Engineer: The target is a BolA family transcriptional regulator from Pseudomonadota: MISAEIEARLRAELAPLELSIRDDSAQHAGHAGAREGGHFHVAVVSDRFTGLQRLARHRLVYHCLSDLMQRGIHALAIDARAPGEH

The starting nanobody is: QVQLVESGGGLVQAGGSLRLSCAASGSILAVLRMGWYRQAPGKQRELVAAITEGGSTEYADSVKGRFTISRGNAKNTVYLQMNSLSVEDTAVYYCAAIMQTAIGMGLIALIARYWGQGTQVTVSS

In silico complex, binder last:
């Protein structure tokens, strides 16, 4: 399953303190891109984000998953936080 | 809001050349990967060529040495130079891009794959 692969990649690369992956594909069924892959929401808390601005954090998450963006992920919503943010 | 616009398709004789263009427009924070896929009648869509924001390229084996992908960073634009075309290259060519777009003022970002409408390339013998 692609969500399990997403989880494995993010745990290996970001050593997250918290990680949540939600498959939102059913909410986006019928959009043109739905046939090319799933829609996932990822919430991740990691020390790797400390001191990074928002764009850099999202880029880091993307680079962990970039090959999956070719063949299993159509859209990725990313909530990336350092510990203690909120 | 985000659009990919292709141009440059058409009819060409075998052995000839075409140059395809694709430009991304809209509220775009970053273009992470751009490229071209093609689909011939009765076949699956296949990658033709892609280029990343860092300049790394990827080509299908069937087009290596004949097709060249390049980009214009300032315009969020990619080009596909197609040389030595054969009838087997006849297909609808789709621009595709992975882009980061703005979603409000929160910590959440959207990164998605976007597609153009496609442009027909027909190679006659």
């Amino acid at each position: 399953m692609i969500s399990a692969e997403i989880e494995a990649r993010l745990r290996a690369e970001l050593a997250p303190l918290e990680l949540s992956i939600r498959d939102d594909s059913a909410q986006h069924a019928g959009h043109a891109g739905a046939r090319e892959g799933g829609h996932f929401h990822v919430a991740v808390v990691s020390d790797r984000f400390t001191g990074l601005q928002r764009l850099a954090r999202h880029r880091l998450v993307y680079h962990c998953l970039s090959d999956l963006m070719q063949r299993g992920i159509h859209a990725l919503a990313i909530d990336a936080r350092a510990p203690g943010e909120h | 809001q985000v659009q990919l616009v292709e141009s440059g398709g058409g009819l060409v004789q075998a052995g000839g050349s075409l140059r395809l263009s694709c430009a991304a427009s809209g509220s775009i924070l970053a273009v992470l990967r751009m490229g071209w896929y093609r689909q011939a009648p009765g076949k699956q869509r296949e990658l033709v060529a892609a280029i990343t924001e860092g300049g790394s390229t990827e080509y299908a084996d069937s087009v290596k040495g004949r097709f060249t992908i390049s980009r214009g960073n300032a315009k969020n634009t990619v080009y596909l130079q197609m040389n030595s075309l054969s009838v087997e290259d006849t297909a609808v060519y789709y621009c595709a891009a992975i882009m980061q777009t703005a979603i409000g003022m929160g910590l959440i970002a959207l990164i998605a794959r976007y597609w153009g409408q496609g442009t027909q390339v027909t190679v006659s013998s």

Where do they meet?

Analyst: With each chain numbered sequentially, the binder's CDR3 pairs its backbone with the target's strand at L76 and I78. Binder side chains also reach the target's helical residues R54, L55, H58, R59 and Y62, along with E36, M69 and Q70. Every structure, and every gain, loss or neutral effect, is a computational estimate rather than a measurement.

Engineer: The first trial changes the binder's A to W at both position 30 in CDR1 and position 112 in CDR3. What happens?

Analyst: It ties with the start, which remains the current lead. A30 only grazes the target's R59, whereas W30 rests against L55 and R59. W112 adds the target's H39 and H74 to an existing A75 contact. Losing the salt bridge from binder R45 to target E36 may offset the extra packing.

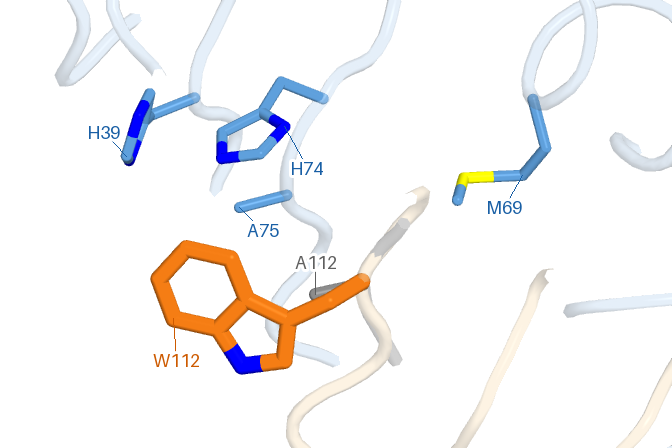
A to W at position 112, with the old side chain gray, the new one orange, and target H39, M69, H74 and A75 blue. These views use one predicted model apiece and draw its polar contacts as dashes; some don't hold up in repeat predictions, and the text doesn't count them.

Engineer: What about L to F at position 32 in CDR1, with L to M at position 107 in CDR3?

Analyst: That is far inferior by the score. L32 lies against the target's R59 and Y62, and L107 against its R54. The variant cannot be placed reliably, so contacts cannot show which change is responsible.

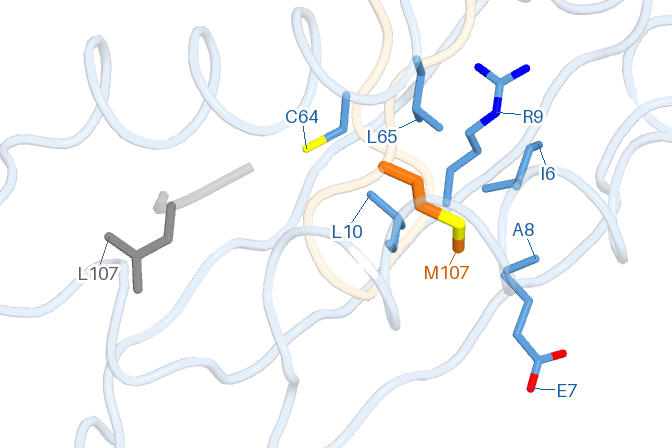
L to M at position 107, with the variant overlaid on the earlier pose and target residues including I6, L10, C64 and L65.

Engineer: And A to K at position 112?

Analyst: Lysine is superior by the score and joins the current lead. It keeps alanine's contact with target A75 and reaches H74 too, although binder R45 again loses its salt bridge. Tryptophan also reaches H74, so lysine's charge or flexibility may matter beyond its length.

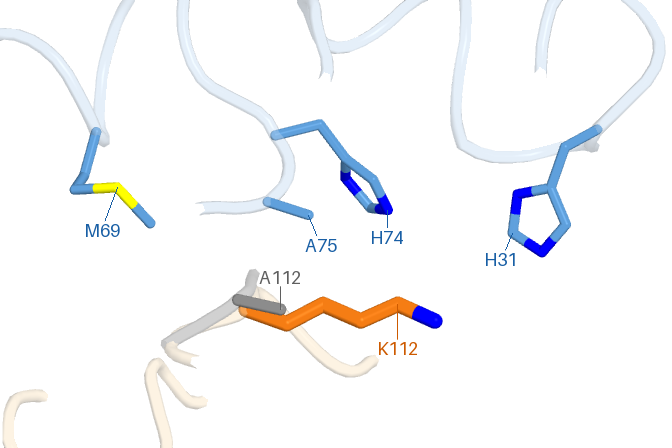
A to K at position 112, with target H31, M69, H74 and A75.

Engineer: How does I to V at position 111 in CDR3 fare?

Analyst: About level, so isoleucine stays. Valine, one carbon smaller, loses target I78 but retains the Y62 packing and the backbone hydrogen bond to L76, which apparently suffice.

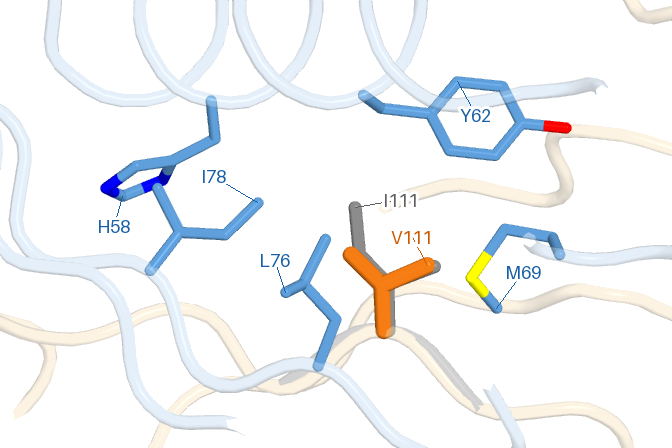
I to V at position 111, with target Y62, L76 and I78.

Engineer: What does Q to M at position 100 in CDR3 do?

Analyst: By the score it is superior, and it becomes the current lead. Glutamine hydrogen-bonds to the target's H58, while methionine lies across L55, H58 and R59. This helical patch seems to reward a flexible nonpolar chain, even though binder R33 and R113 each give up a hydrogen bond.

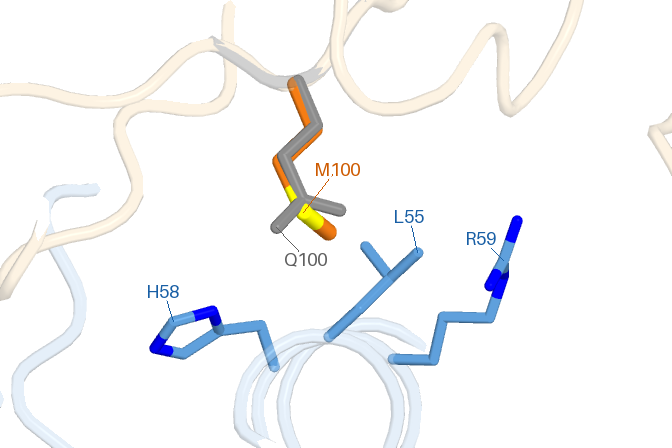
Q to M at position 100, with target L55, H58 and R59.

Engineer: Suppose L to T at position 32 comes with A to V at position 109 in CDR3.

Analyst: The pair is far inferior by the score. T32 keeps leucine's contact with target Y62 and adds a hydrogen bond to it. V109 retains H58 and the backbone pairing with I78, and adds R54. However, binder M100 loses target L55, and binder I108 loses D79. Valine may displace the loop, but neither change is isolated.

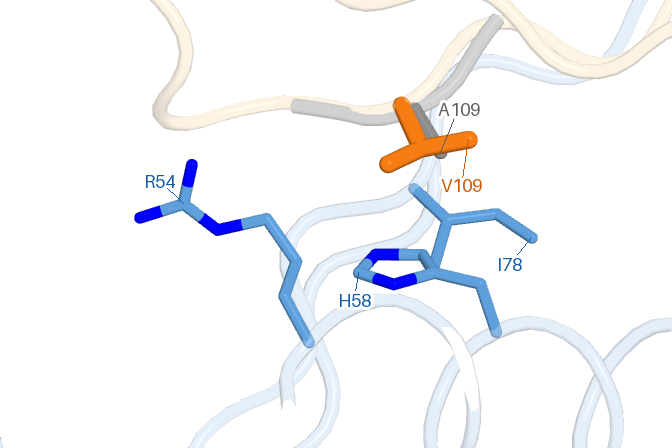
A to V at position 109, with target R54, H58 and I78.

Engineer: What comes of L to D at position 107?

Analyst: The score is essentially unmoved, and leucine stays. In the current lead it only skims the target's R54, H58 and I78. Aspartate does likewise, forming no salt bridge with R54.

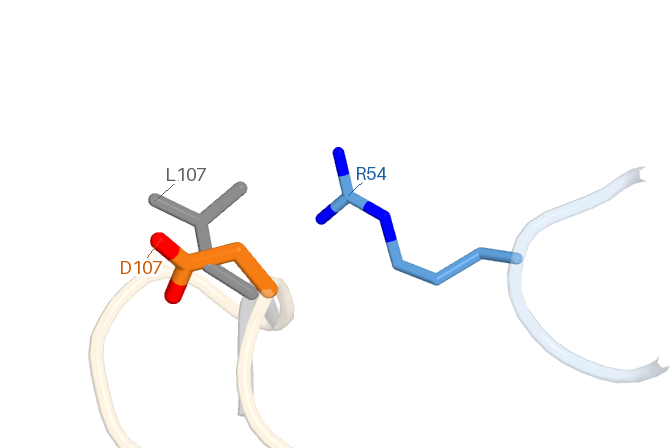
L to D at position 107, with target R54.

Engineer: And A to H at position 109?

Analyst: Histidine is inferior by a wide margin. It keeps the backbone pairing with target I78, adds packing against R54 and L55, and hydrogen-bonds to H58, which alanine simply rests against. Yet binder M100 loses target R59, and binder I108 loses D79. A bulky ring here probably pushes its neighbors out of place.

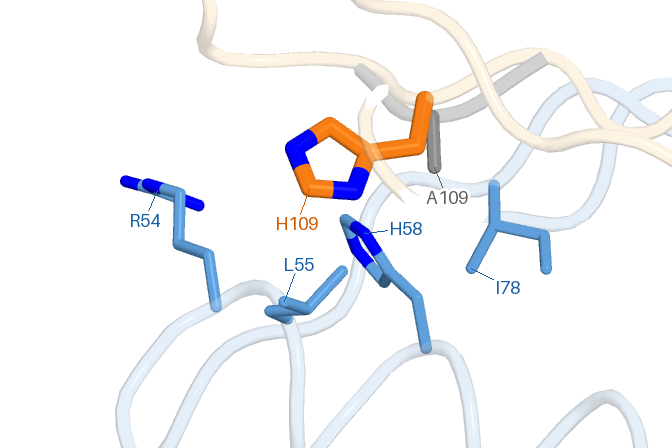
A to H at position 109, with target R54, L55, H58 and I78.

Engineer: How about M to I at position 100?

Analyst: It is inferior by the score. Isoleucine holds the target's L55 and H58 but misses R59, suggesting that methionine's longer, unbranched shape matters as well as its nonpolar character.

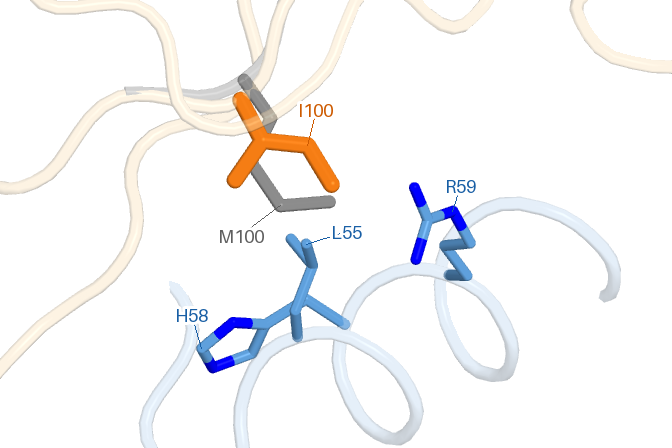
M to I at position 100, with target L55, H58 and R59.

Engineer: Where does K to E at position 112 land?

Analyst: The score marks it inferior. Glutamate keeps target A75 but loses H74, and new contacts elsewhere do not compensate. The reversed charge may contribute, although lysine has no salt bridge here to lose.

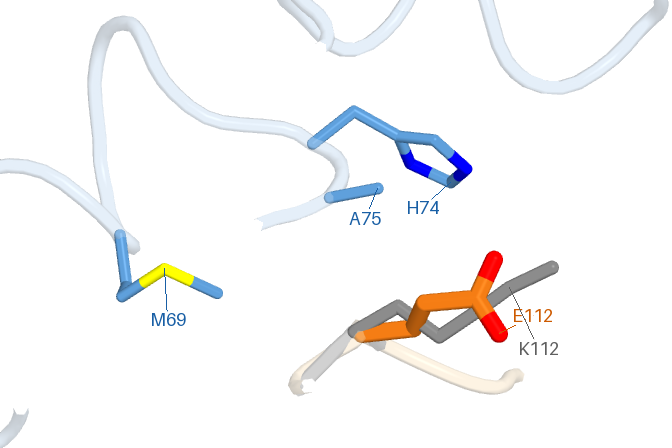
K to E at position 112, with target M69, H74 and A75.

Engineer: What follows from R to G at position 113 in CDR3?

Analyst: A far inferior design by the score. Arginine forms a salt bridge with the target's E36 and hydrogen-bonds to Q70 and the M69 backbone. Glycine makes no lasting contact, and binder I108 also slips off target A77. Arginine's charged tip appears to anchor this end of the loop.

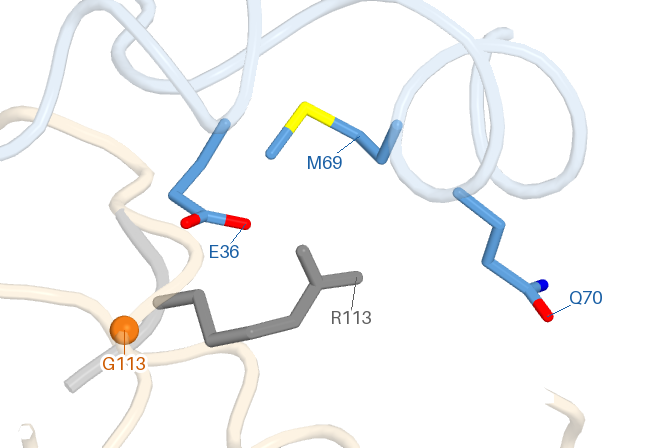
R to G at position 113, with target E36, M69 and Q70.

Engineer: And L to W at position 110 in CDR3?

Analyst: Tryptophan is inferior by the score. Leucine merely brushes the target's A75, L76 and A77, while tryptophan presses against H39, A75 and A77. These added contacts do not explain the decline.

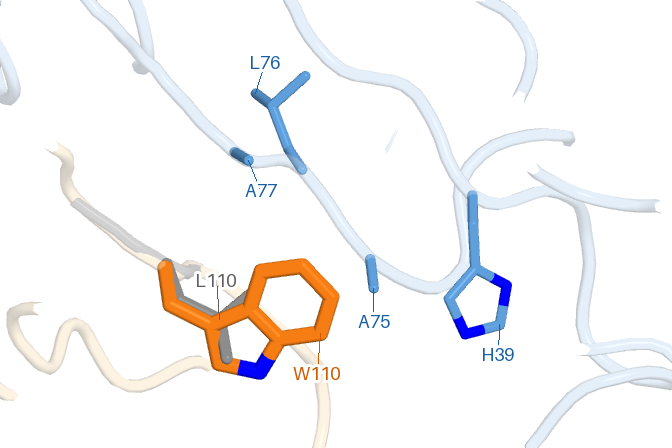
L to W at position 110, with target H39, A75, L76 and A77.

Engineer: How does L to R at position 107 compare?

Analyst: It is on a par with the current lead and is not kept. Unlike the loosely placed leucine, arginine packs against target R54, makes a backbone hydrogen bond to it, and forms a salt bridge with D79. Repulsion from the target's nearby R54 and R81 may cancel those gains.

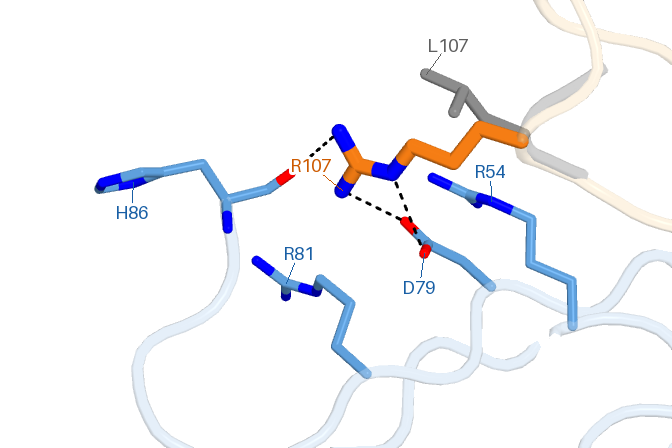
L to R at position 107, with target R54, D79, R81 and H86.

Engineer: Take M to D at position 100 together with L to W at position 110.

Analyst: By the score, that trial is far inferior. Aspartate hydrogen-bonds to target H58 but gives up L55 and R59, while W110 settles against A77. Tryptophan alone costs less, so putting a short, charged group in methionine's place probably adds to the harm.

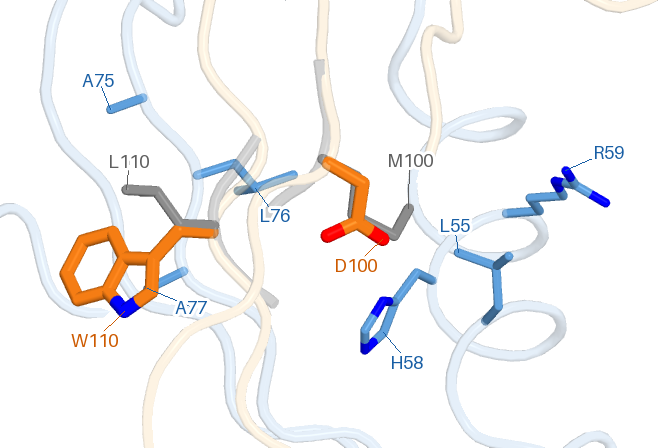
M to D at position 100 and L to W at position 110, with target L55, H58, R59 and A75 through A77.

Engineer: What about I to D at position 111 with R to N at position 113?

Analyst: This is far inferior too, and no dependable placement emerges. It removes both the isoleucine lying against target Y62 and I78 and the arginine paired with E36. Either loss could matter, and their shares cannot be separated.

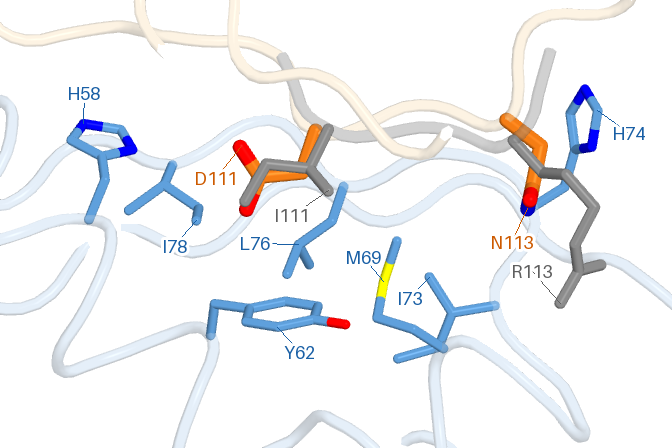
I to D at position 111 and R to N at position 113, with target Y62, M69, H74, L76 and I78.

Engineer: And L to T at position 29 in CDR1, with M to I at position 99 in CDR3?

Analyst: Together they are superior by the score, and both enter the current lead. Threonine sits against target L55, which leucine hardly reaches, and binder L107 now packs against target R54. Neither residue at position 99 has a stable target contact, so any effect there is presumably indirect. Neither change can take sole credit.

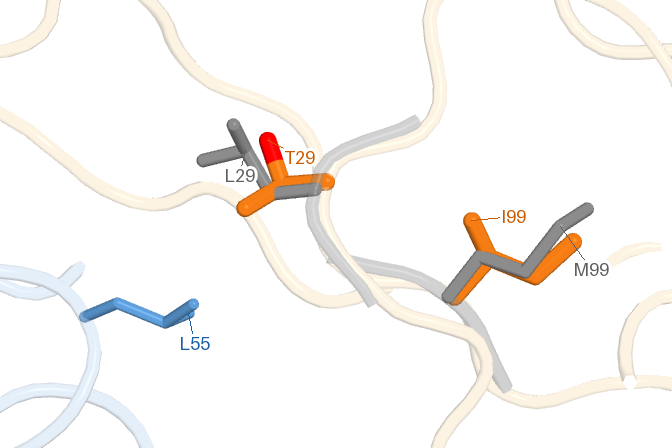
L to T at position 29 and M to I at position 99, with target L55.

Engineer: What does I to V at position 111 do in this background?

Analyst: It ties again, so isoleucine remains. Valine trades target I78 for M69 while keeping Y62 and the L76 backbone bond. Binder M100 loses target L55 and R59 without evident cost, which the contacts do not explain.

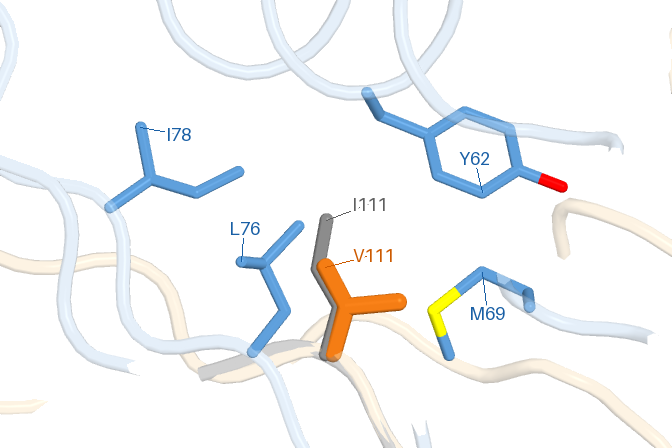
I to V at position 111, with target Y62, M69, L76 and I78.

Engineer: How about M to G at position 105 in CDR3?

Analyst: The result is comparable, and methionine stays. Neither residue engages the target consistently, which fits a neutral outcome.

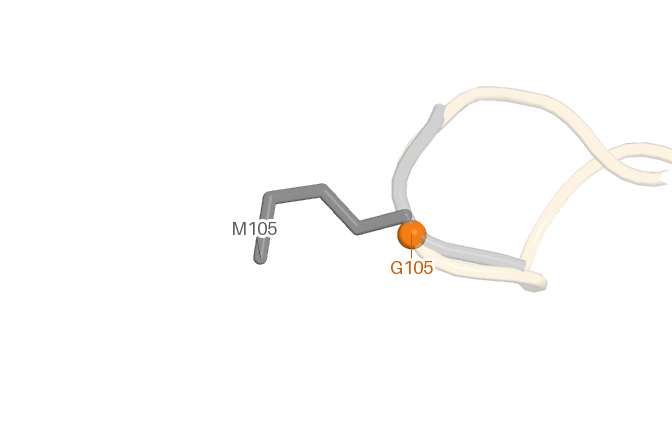
M to G at position 105, with no target residue near enough to draw.

Engineer: And L to F at position 32 with A to V at position 109?

Analyst: That combination is inferior by the score. F32 adds target R59 to the Y62 contact, and V109 adds I78 packing to alanine's contacts. Meanwhile binder M100 loses target R59, and binder L107 loses R54. Crowding is plausible, but either change could cause it.

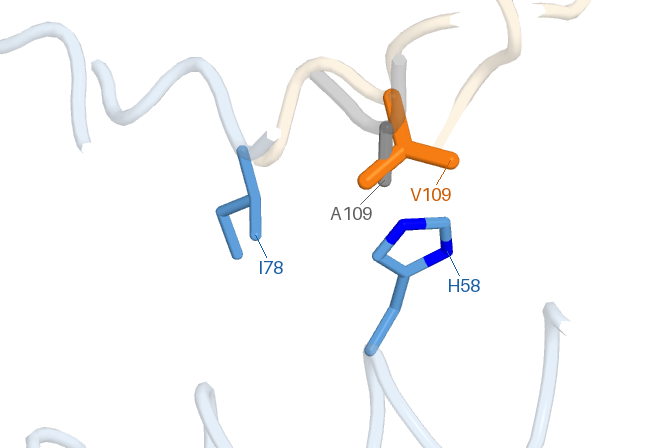
A to V at position 109, with target H58 and I78.

Engineer: Which design stands highest overall?

Analyst: The one carrying T29, I99, M100 and K112. It is far superior to the start by the score, and its interface is predicted with confidence: QVQLVESGGGLVQAGGSLRLSCAASGSITAVLRMGWYRQAPGKQRELVAAITEGGSTEYADSVKGRFTISRGNAKNTVYLQMNSLSVEDTAVYYCAAIIMTAIGMGLIALIKRYWGQGTQVTVSS

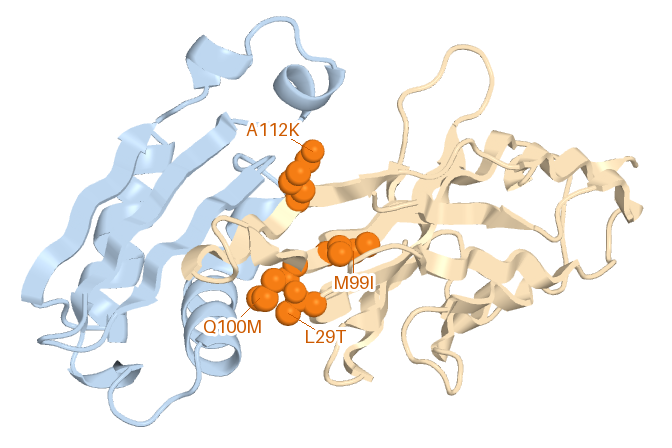
The whole final complex, with the target pale blue, the binder pale orange, and side chains that differ from the start as orange spheres.

Engineer: So what does this target want from a binder?

Analyst: The predictions favor a CDR3 whose backbone pairs with target I78 and L76, using a small alanine at position 109 and isoleucine or valine at 111. They favor arginine at 113 facing target E36, lysine at 112 beside A75, and flexible, nonpolar methionine at 100 across L55, H58 and R59. Around that core, binder L32 and I98 cover target Y62, binder T29 meets L55, and binder E53 pairs with R59. Position 107 tolerates either charge, and 105 tolerates glycine.

They disfavor bulk at 109, tryptophan at 110, isoleucine or polar residues at 100, glutamate at 112, and loss of arginine at 113. Extra contacts alone do not promise stronger predicted binding, especially when neighboring residues lose theirs.